The starting design was an antibody Fv modelled against a dodecin domain-containing protein, lying across a helix and the neighbouring strands.

Target: MAVLNTIELEGVSEVGWREAAHEALKEASKTLRNIQRLDILGTTAVVRDDAIVEYRTQVRLTFEVESTR

Starting design: VH: QVHLVQSGSELKKPGASVKVSCKASGYTSDDYGIKWVRQAPGQGLEWMGWISTDSRMRAYAQGFTGRFVFSLDTSVDTAFLEISSLKTEDTGIYYCATTEDDDEESKGRFLGNLSVWGRGTLVTVSS VL: QSVLTQPPSASGTPGQSVNISCSGSSSDGDDEDFYWYQQLPGTAPKLLIYRDDERPSGVPDRFSGSKSDTSASLAISGLRSEDEADYYCATFDAGRFGTLFGGGTKLTVL

Structure prediction before any mutation:
Amino acid sequence: MAVLNTIELEGVSEVGWREAAHEALKEASKTLRNIQRLDILGTTAVVRDDAIVEYRTQVRLTFEVESTR
Amino acid sequence: QVHLVQSGSELKKPGASVKVSCKASGYTSDDYGIKWVRQAPGQGLEWMGWISTDSRMRAYAQGFTGRFVFSLDTSVDTAFLEISSLKTEDTGIYYCATTEDDDEESKGRFLGNLSVWGRGTLVTVSS
Amino acid sequence: QSVLTQPPSASGTPGQSVNISCSGSSSDGDDEDFYWYQQLPGTAPKLLIYRDDERPSGVPDRFSGSKSDTSASLAISGLRSEDEADYYCATFDAGRFGTLFGGGTKLTVL
């Protein structure tokens, strides 16, 4: 029987908010299988000297967990 | 061999902020993360979440998705836990921990294998 | 949500054996690895058992772990007064993307 679970992560990138979300997904994929959905919960950026130097994207991942009971 | 050295104890008032440091040495892989565990006085161990040393991705356990921020400064091999808008219930010992073993057979489970611990940082929040 | 249940306390006399149980599971079912941590009074936790029954270097062989479907057990033989500590079982929990800790067992050596 399969169960859907969610986790909330914050990805980081120097390139963009989409890339930050992809970093979170990439990292989660090392541990989790069957990730089916990524929801954007928010975006922020670190600003220095009138420039964005870091992008942060808060995501919720939905994934399947197999139950053997 | 990996060692984690944590900053000293902190005494704060409600509403203040605190930043706990966890300096690492002897990393054997850049693909492990720094895990944070809280222990309130007289209580058990409580998982807070972790930050990846590779991607700097942050994962926060439920209940820690607001006032708690994990960060990493790789130039000095130091992870940080910042707690804003401190409340008296934030009082406790904050541990950092990591996994020394980079064996691929434990790859999907390294988050449960906390083989190295800092000594903990006591944060006391009282008015 | 998943819960690991441990007895809140256990006791024994020096030289005896004691078992500390840990029951329950994460949402992942019966292929979980269980970990045990020892916390001596006033100190940080220390990894005692990993992957159900393996001991890190420096952990005496009088500490042993075992697992069945939804439970794990820590056995301590030849109890010594320095074994008086809190003991936590743990497992990976995909739903937490992290560690699920048991509530802990306070071991008293009488």
């Amino acid at each position: 029987m399969a169960v859907l679970n969610t986790i909330e992560l914050e990805g980081v990138s120097e390139v963009g908010w989409r890339e930050a979300a992809h970093e979170a997904l990439k990292e989660a994929s090392k541990t989790l299988r069957n990730i089916q959905r990524l929801d954007i919960l928010g975006t922020t950026a670190v600003v220095r000297d009138d420039a964005i130097v870091e992008y942060r994207t808060q995501v919720r991942l939905t994934f399947e967990v197999e139950s053997t009971r | 061999q990996v060692h984690l050295v944590q900053s000293g104890s902190e005494l704060k008032k409600p509403g203040a902020s605190v930043k706990v440091s966890c300096k690492a040495s002897g990393y054997t892989s850049d693909d492990y993360g720094i895990k944070w565990v809280r222990q309130a006085p007289g209580q058990g161990l409580e998982w807070m979440g972790w930050i990846s040393t590779d991607s700097r991705m942050r994962a926060y356990a439920q209940g820690f998705t607001g006032r708690f921020v994990f960060s990493l400064d790789t130039s000095v091999d130091t992870a940080f836990l910042e707690i804003s808008s401190l409340k008296t219930e934030d009082t406790g010992i904050y541990y950092c921990a990591t996994t020394e073993d980079d064996d691929e057979e434990s790859k999907g489970r390294f988050l449960g294998n906390l083989s190295v611990w800092g000594r903990g940082t006591l944060v006391t929040v009282s008015s | 949500q998943s819960v690991l249940t441990q007895p809140p306390s256990a006791s024994g006399t020096p030289g005896q054996s004691v078992n500390i149980s840990c029951s329950g599971s994460s949402s992942d079912g019966d292929d979980e690895d269980f970990y045990w941590y020892q916390q001596l009074p006033g100190t940080a936790p220390k990894l005692l058992i990993y992957r159900d029954d393996e001991r890190p270097s420096g952990v005496p062989d009088r500490f042993s772990g075992s697992k069945s479907d939804t439970s794990a057990s820590l056995a301590i033989s030849g109890l010594r007064s320095e074994d008086e500590a809190d003991y936590y079982c743990a497992t990976f929990d995909a739903g937490r993307f992290g560690t699920l800790f048991g509530g802990g067992t306070k071991l008293t050596v009488l």

Numbering is sequential along each chain, and residues without a VH or VL label belong to the target. Nothing was measured in a lab: every structure and outcome here is a computed prediction.

CDR-H2 made many of the contacts. VH W50, VH S52, VH S55 and VH M57 gathered around E27 on the helix, while VH R58 paired its backbone with strand residue E10 and formed a salt bridge to it. From CDR-L3, VL F97 rested on I7, L9, A28, T31 and L32, a mostly hydrophobic patch between helix and strand.

## Design 1: four larger side chains

With VH D31→Y + VH S52→Y + VH A59→V + VL A94→L, the binder was expected to bind far less tightly, and no reliable pose emerged. The mutations removed the salt bridge from VH D31 to K30 and the serine that hydrogen-bonded to E27, while adding bulk near F63. Any of these could have contributed.

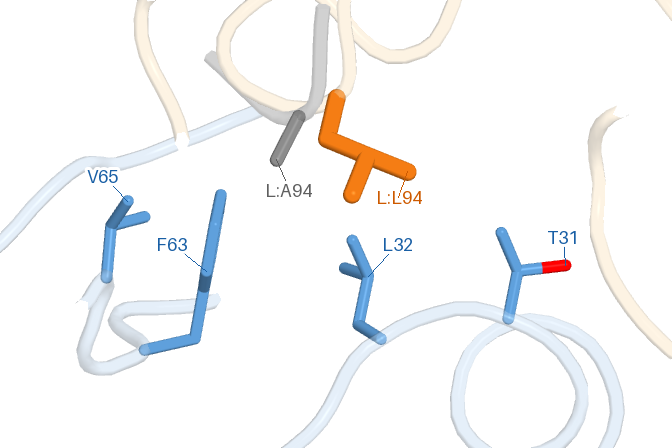
VL A94→L near T31, L32, F63 and V65, with the old side chain gray, the new one orange and target residues blue. In every panel, a dashed line is a polar contact in that particular model; some don't hold up in repeat predictions, and the text doesn't count them.

## Design 2: arginine and tryptophan in CDR-H2

The VH M57→R + VH A59→W variant performed far worse than the starting design in the prediction, which could not place it with confidence. VH M57 had lain against L9, A24 and E27. Arginine might seem a partner for E27, but it would also push a charge toward two nonpolar residues. The tryptophan may have crowded the strand as well.

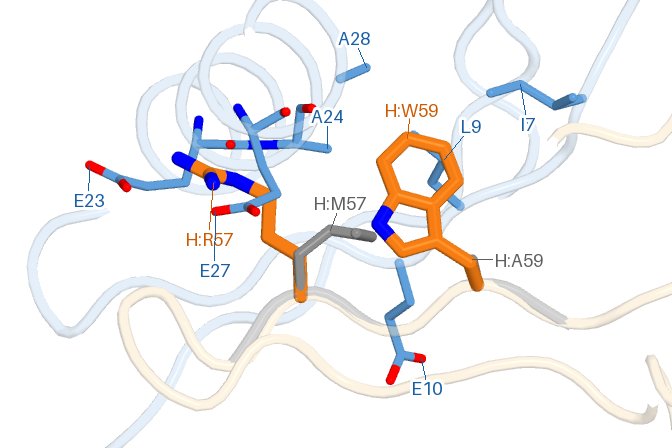
VH M57→R + VH A59→W laid onto the earlier pose, near L9, E10, A24 and E27.

## Design 3: asparagine and glycine in CDR-H2

Variant VH S52→N + VH A59→G was modelled as a severely compromised binder, with an uncertain pose. VH S52 had hydrogen-bonded to E27, whereas VH A59 only brushed E8 and L9. Asparagine may have fitted poorly, or glycine may have loosened the backbone next to VH R58.

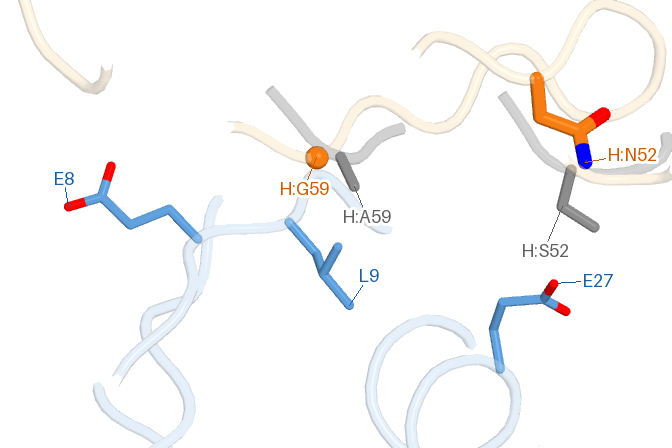
VH S52→N + VH A59→G with E8, L9 and E27.

## Design 4: two VL loops

For VL D30→S + VL F92→M, the computed verdict was strongly detrimental, and no dependable complex formed. VL D30 had made a backbone hydrogen bond with T68, and VL F92 had leaned on T31. Trading a rigid ring for a flexible chain may have weakened that support.

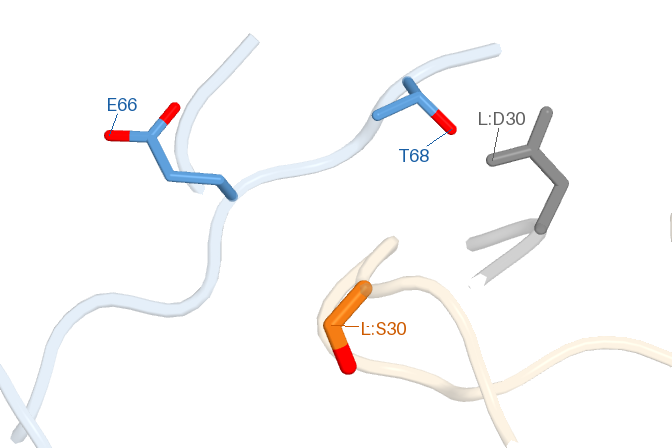
VL D30→S laid onto the earlier pose, beside E66 and T68.

## Design 5: two glycines

The VH G108→H + VL G95→F mutations reduced predicted affinity. Both glycines had only grazed the target. Now the histidine and nearby VH L111 packed against T31, and the phenylalanine against N5. These added contacts do not explain the decline, though the loops may have needed glycine's backbone freedom.

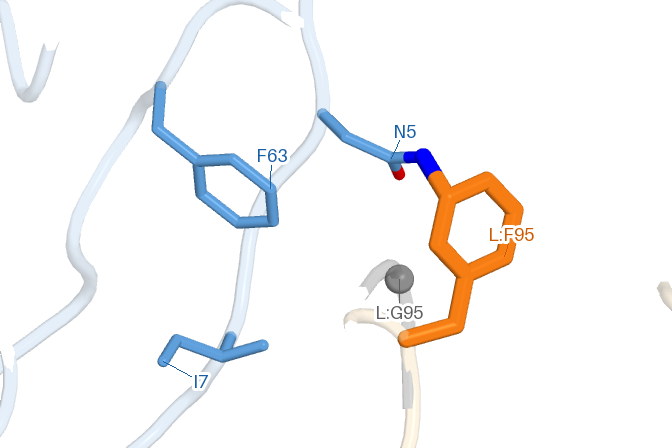
VL G95→F with N5, I7 and F63.

## Design 6: lysine and three glycine replacements

With VH R58→K + VH G108→Q + VL G29→A + VL G95→T, binding was expected to be much weaker, and the pose was unresolved. Lysine keeps the positive charge but lacks the flat, multi-donor group that arginine offered E10. Three loop glycines also disappeared, so the lysine cannot be singled out.

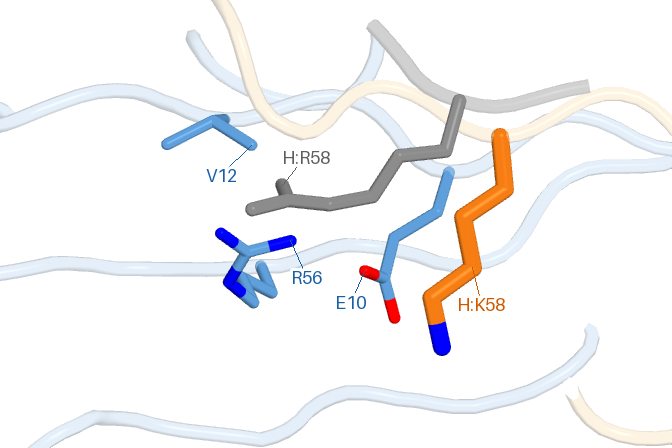
VH R58→K with the target's E10, V12 and R56.

## Design 7: valine and arginine in VH

The VH M57→V + VH F110→R variant outperformed the starting design in the prediction and became the best design so far. Valine kept methionine's contacts with L9, A24 and E27 and added E23, suggesting that a compact hydrophobic group suits this spot. VH F110 had only skimmed T31, and its replacement found no consistent partner. Elsewhere, VH S52 lost its hydrogen bond to E27, while VH D54 no longer sat close to that like charge. Both mutations were carried forward.

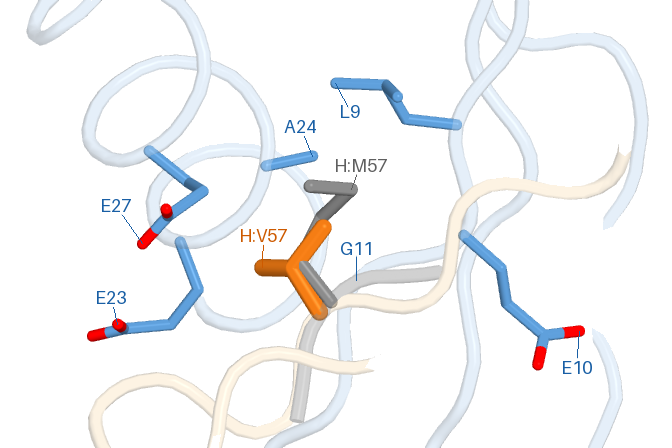
VH M57→V among L9, E23, A24 and E27.

## Design 8: four CDR-H2 positions

Variant VH S52→R + VH S55→N + VH R56→F + VH V57→G was predicted to be a much poorer binder than the best design so far, with no trustworthy pose. Glycine removed the side chain packed between strand and helix, and phenylalanine could not replace the salt bridge from VH R56 to E54. The serine bonded to E27 was gone too.

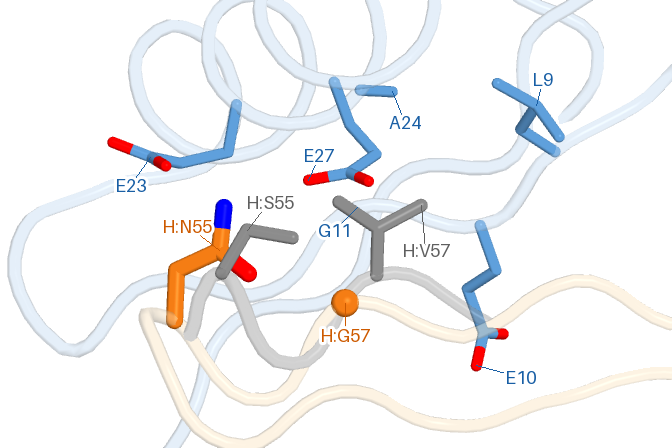
VH S55→N + VH V57→G laid onto the earlier pose, near L9, E23, A24 and E27.

## Design 9: a new charge on each chain

The computed verdict on VH S55→R + VL G95→D was strongly unfavorable. The arginine exchanged serine's hydrogen bond to E27 for a salt bridge to E54, and the aspartate hydrogen-bonded to N5. However, VH R56 lost E54 as it settled against V12 and E23, and VH V57 came away from L9 and E23. The new polar contacts apparently did not make up for those losses.

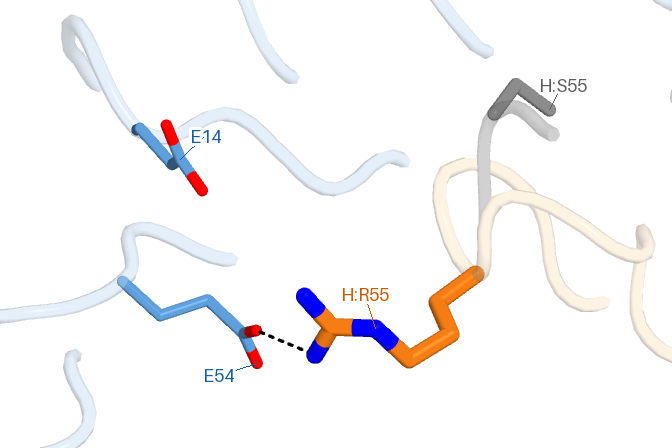
VH S55→R with E14 and E54, the old binder laid onto the new pose.

## Design 10: charges in CDR-H2 and CDR-L1

The VH S55→R + VL S27→D pair lowered predicted affinity. Arginine bridged to both E14 and E54, while VL position 27 remained marginal. Again VH R56 lost E54, and VH V57 lost packing, this time on A24. The repetition suggests that arginine at VH 55 competes with its neighbour and unsettles the loop.

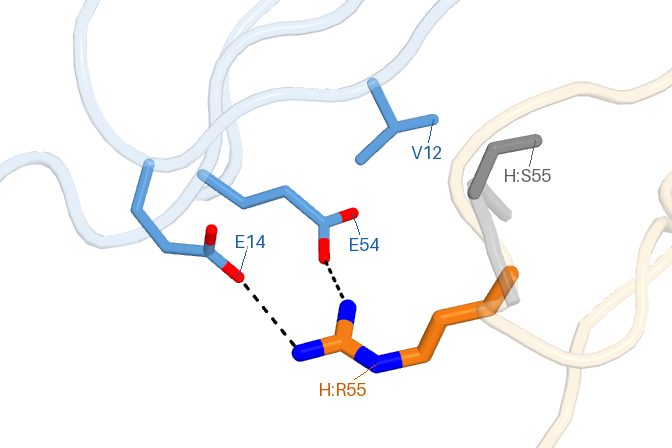
VH S55→R near V12, E14 and E54, the old binder laid onto the new pose.

## Design 11: proline and three charge changes

With VH R56→P + VH A59→K + VL S27→R + VL D28→S, the binder was expected to hold far less tightly, and it could not be placed reliably. VH R56 had packed on V12 and bridged to E54. Proline has neither that charge nor a backbone NH, making it a plausible culprit, since the other three positions had made little contact.

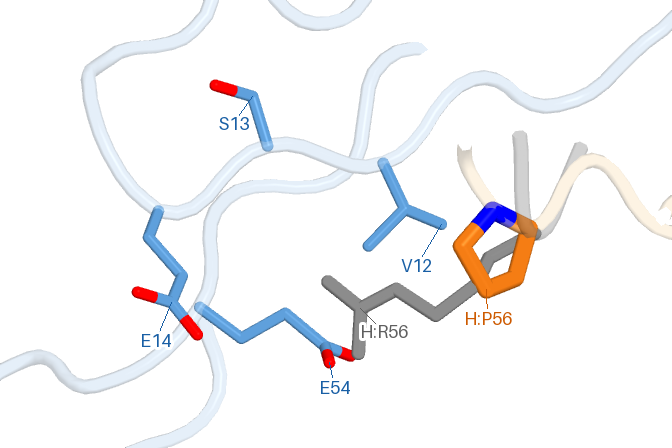
VH R56→P with V12, S13, E14 and E54.

## Design 12: tyrosine and asparagine in VH

The VH S52→Y + VH R109→N variant fared worse in the prediction than the best design so far. Tyrosine packed on E27, which serine had by then only grazed, while asparagine gave up arginine's faint contact with T31. VH S55 and VH R110 also gained packing, on E27 and K30 respectively. The contacts offer no clear reason for the drop.

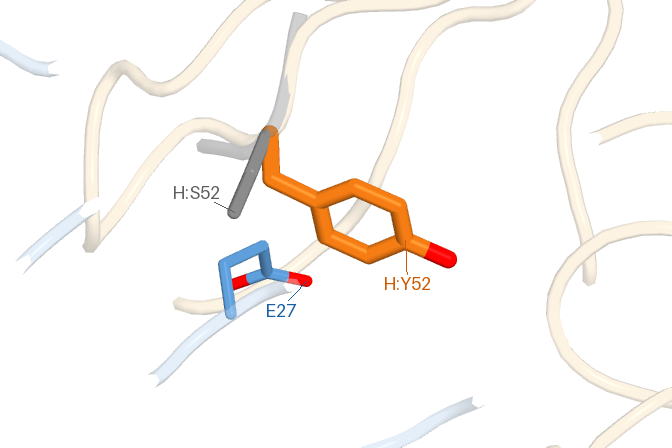
VH S52→Y beside E27.

## Design 13: valine and methionine

Variant VH R56→V + VL F97→M was modelled as a far weaker binder, in a shifted pose. Valine contacted V12 and E23 but could not bridge to E54. Methionine reached only I7 and A28, leaving L9, T31 and L32, and both VL F92 and VL A94 lost their packing. This patch probably needs the breadth of an aromatic ring.

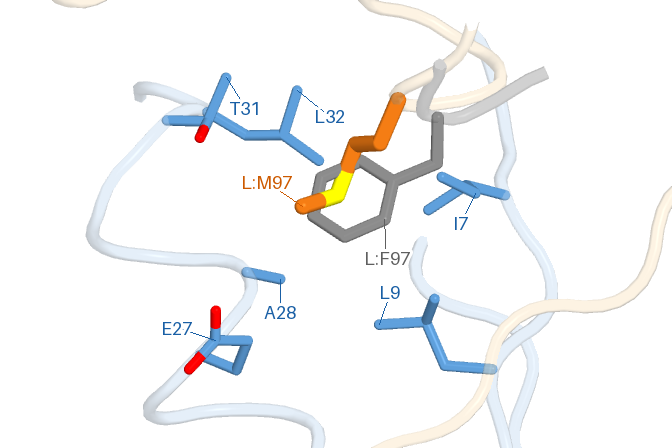
VL F97→M with I7, L9, A28, T31 and L32.

## Design 14: arginine and glutamate

For VH V57→R + VL D30→E, the predicted verdict was heavily negative, with no credible pose. The VL mutation was conservative and affected a residue that scarcely reached T68. Suspicion therefore falls on the arginine, which, as in design 2, put a long charged chain where a hydrophobic one had met L9 and A24.

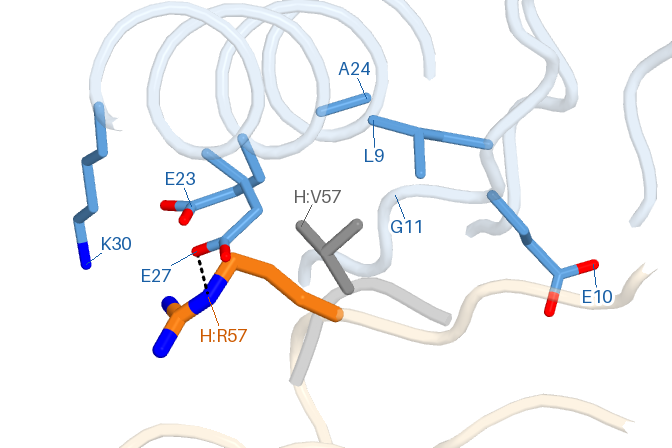
VH V57→R near L9, E23, A24 and E27.

## Design 15: two tyrosines, a proline and an arginine

Together, VH S55→Y + VH K107→P + VL D30→R + VL F97→Y enhanced predicted affinity, and all four were carried forward in the new best design so far. VL Y97 kept phenylalanine's packing and added hydrogen bonds to T31 and to both E27 and its backbone. A hydroxyl-bearing ring seems suited to a hydrophobic patch with a polar rim.

VH P107 packed on T31, which lysine had only brushed. VH Y55 left E27 to hover near V12 and E14, and VL R30 had no stable partner. VH R56 traded its E54 salt bridge for a backbone hydrogen bond with V12 and packing on E23. No single mutation can take the credit.

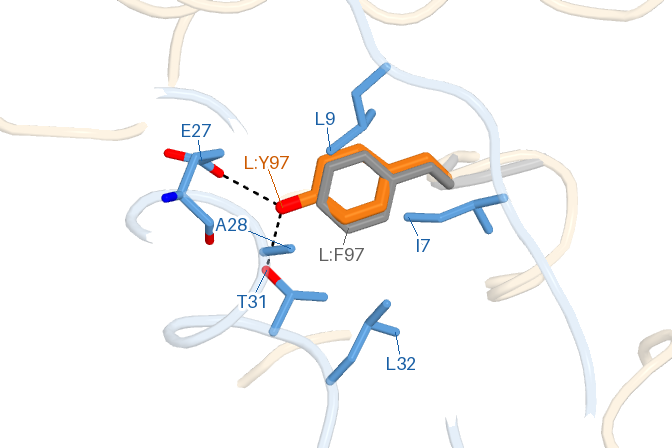
VL F97→Y with I7, L9, E27, A28, T31 and L32.

## Design 16: three VH positions and one in VL

With VH Y55→F + VH R56→L + VH L111→M + VL D31→T, binding was expected to weaken. Leucine preserved the backbone bond to V12 and the packing on E23, and the other three positions had been peripheral. The contacts explain little, although removing a hydroxyl and a positive charge near acidic E14 and E23 may have mattered.

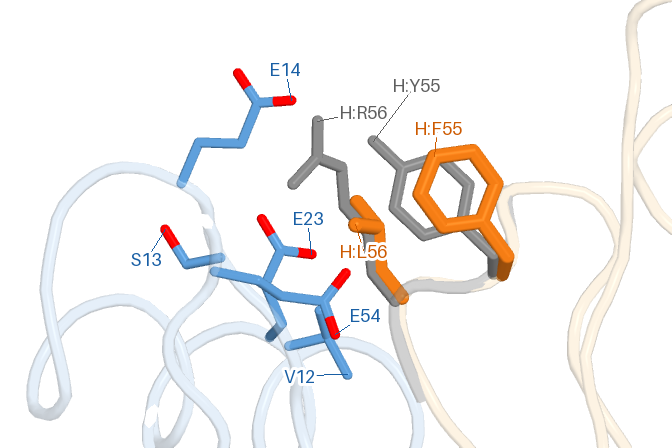
VH Y55→F + VH R56→L with V12, E14, E23 and E54.

## Design 17: two VL reversions

The VL R30→D + VL Y97→F variant was predicted to perform worse than the best design so far. Phenylalanine still covered the hydrophobic patch but lost the hydrogen bonds to E27 and T31, while aspartate merely grazed V65. This supports a role for the tyrosine hydroxyl, though the simultaneous charge reversal prevents a clean test.

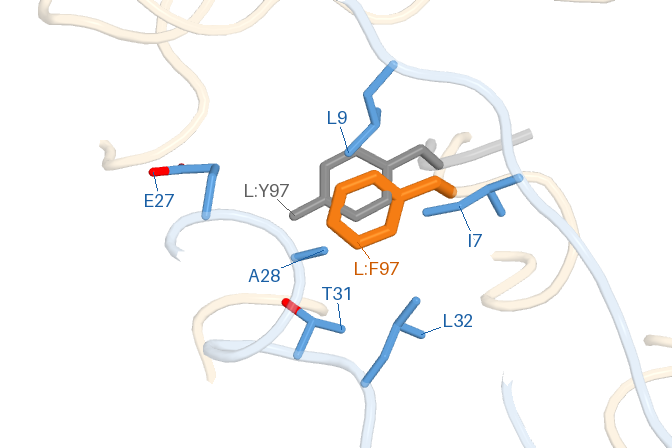
VL Y97→F with I7, L9, E27, T31 and L32.

## Design 18: asparagine and isoleucine

Variant VH E105→N + VL A94→I was modelled as an improved binder, and both mutations were kept. Isoleucine packed on L32, where alanine had touched F63. VH position 105 made no lasting contact either way, though shedding a negative charge may help against an acidic surface. The gain came even though VL D28 lost V65 and VL Y97 lost its contacts with A28 and the E27 backbone.

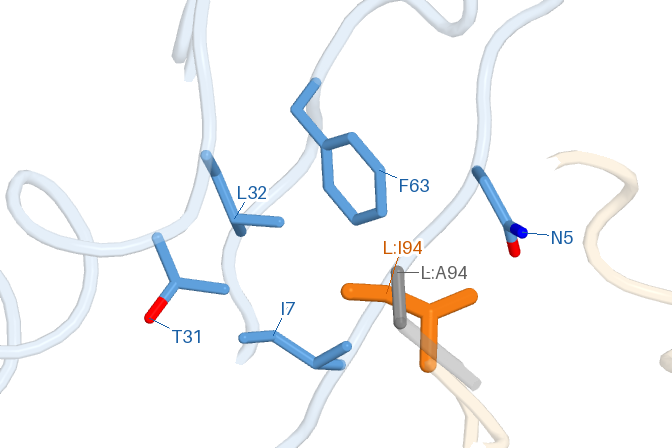
VL A94→I with I7, T31, L32 and F63.

## What this target wants

Design 18 was the best overall, with a confidently modelled interface and predicted binding far better than at the start.

Final design: VH: QVHLVQSGSELKKPGASVKVSCKASGYTSDDYGIKWVRQAPGQGLEWMGWISTDYRVRAYAQGFTGRFVFSLDTSVDTAFLEISSLKTEDTGIYYCATTEDDDENSPGRRLGNLSVWGRGTLVTVSS VL: QSVLTQPPSASGTPGQSVNISCSGSSSDGRDEDFYWYQQLPGTAPKLLIYRDDERPSGVPDRFSGSKSDTSASLAISGLRSEDEADYYCATFDIGRYGTLFGGGTKLTVL

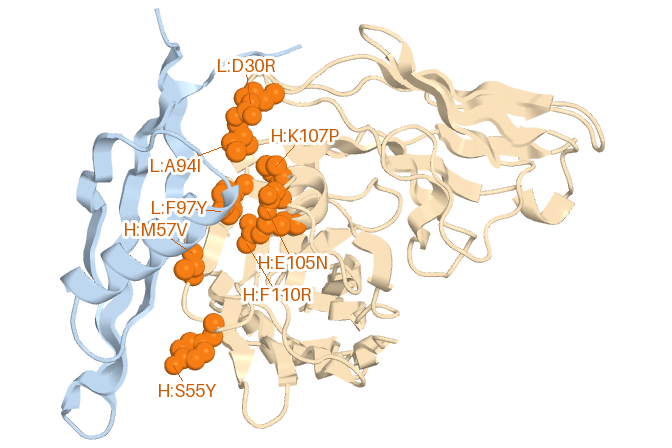
The final complex, with the target pale blue, the binder pale orange and side chains that differ from the start as orange spheres.

The predictions favor two anchors, though mutations always came in groups, so individual preferences remain inferences. In CDR-H2, they favor a compact hydrophobic residue at VH 57 against L9 and A24, flanked by arginines at VH 56 and VH 58. In the final model, these arginines paired their backbones with V12 and E10 and formed salt bridges to E14 and E10. VH Y55 also hydrogen-bonded to E14, and VH W50 packed on E27.

In CDR-L3, the predictions favor tyrosine at VL 97, covering I7 and L9 and hydrogen-bonding to T31, with isoleucine at VL 94 against L32. CDR-H3 supported the helix side, with VH P107 on T31 and VH R110 ultimately bridging to E27.

They disfavor arginine at VH 55 or VH 57, removing the arginines at VH 56 and VH 58, and giving up the ring at VL 97. Every design that replaced VL G95, VH G108 or VH A59 also fared worse. Extra contacts alone were not enough, and new salt bridges did not pay off when they came at the cost of hydrophobic packing.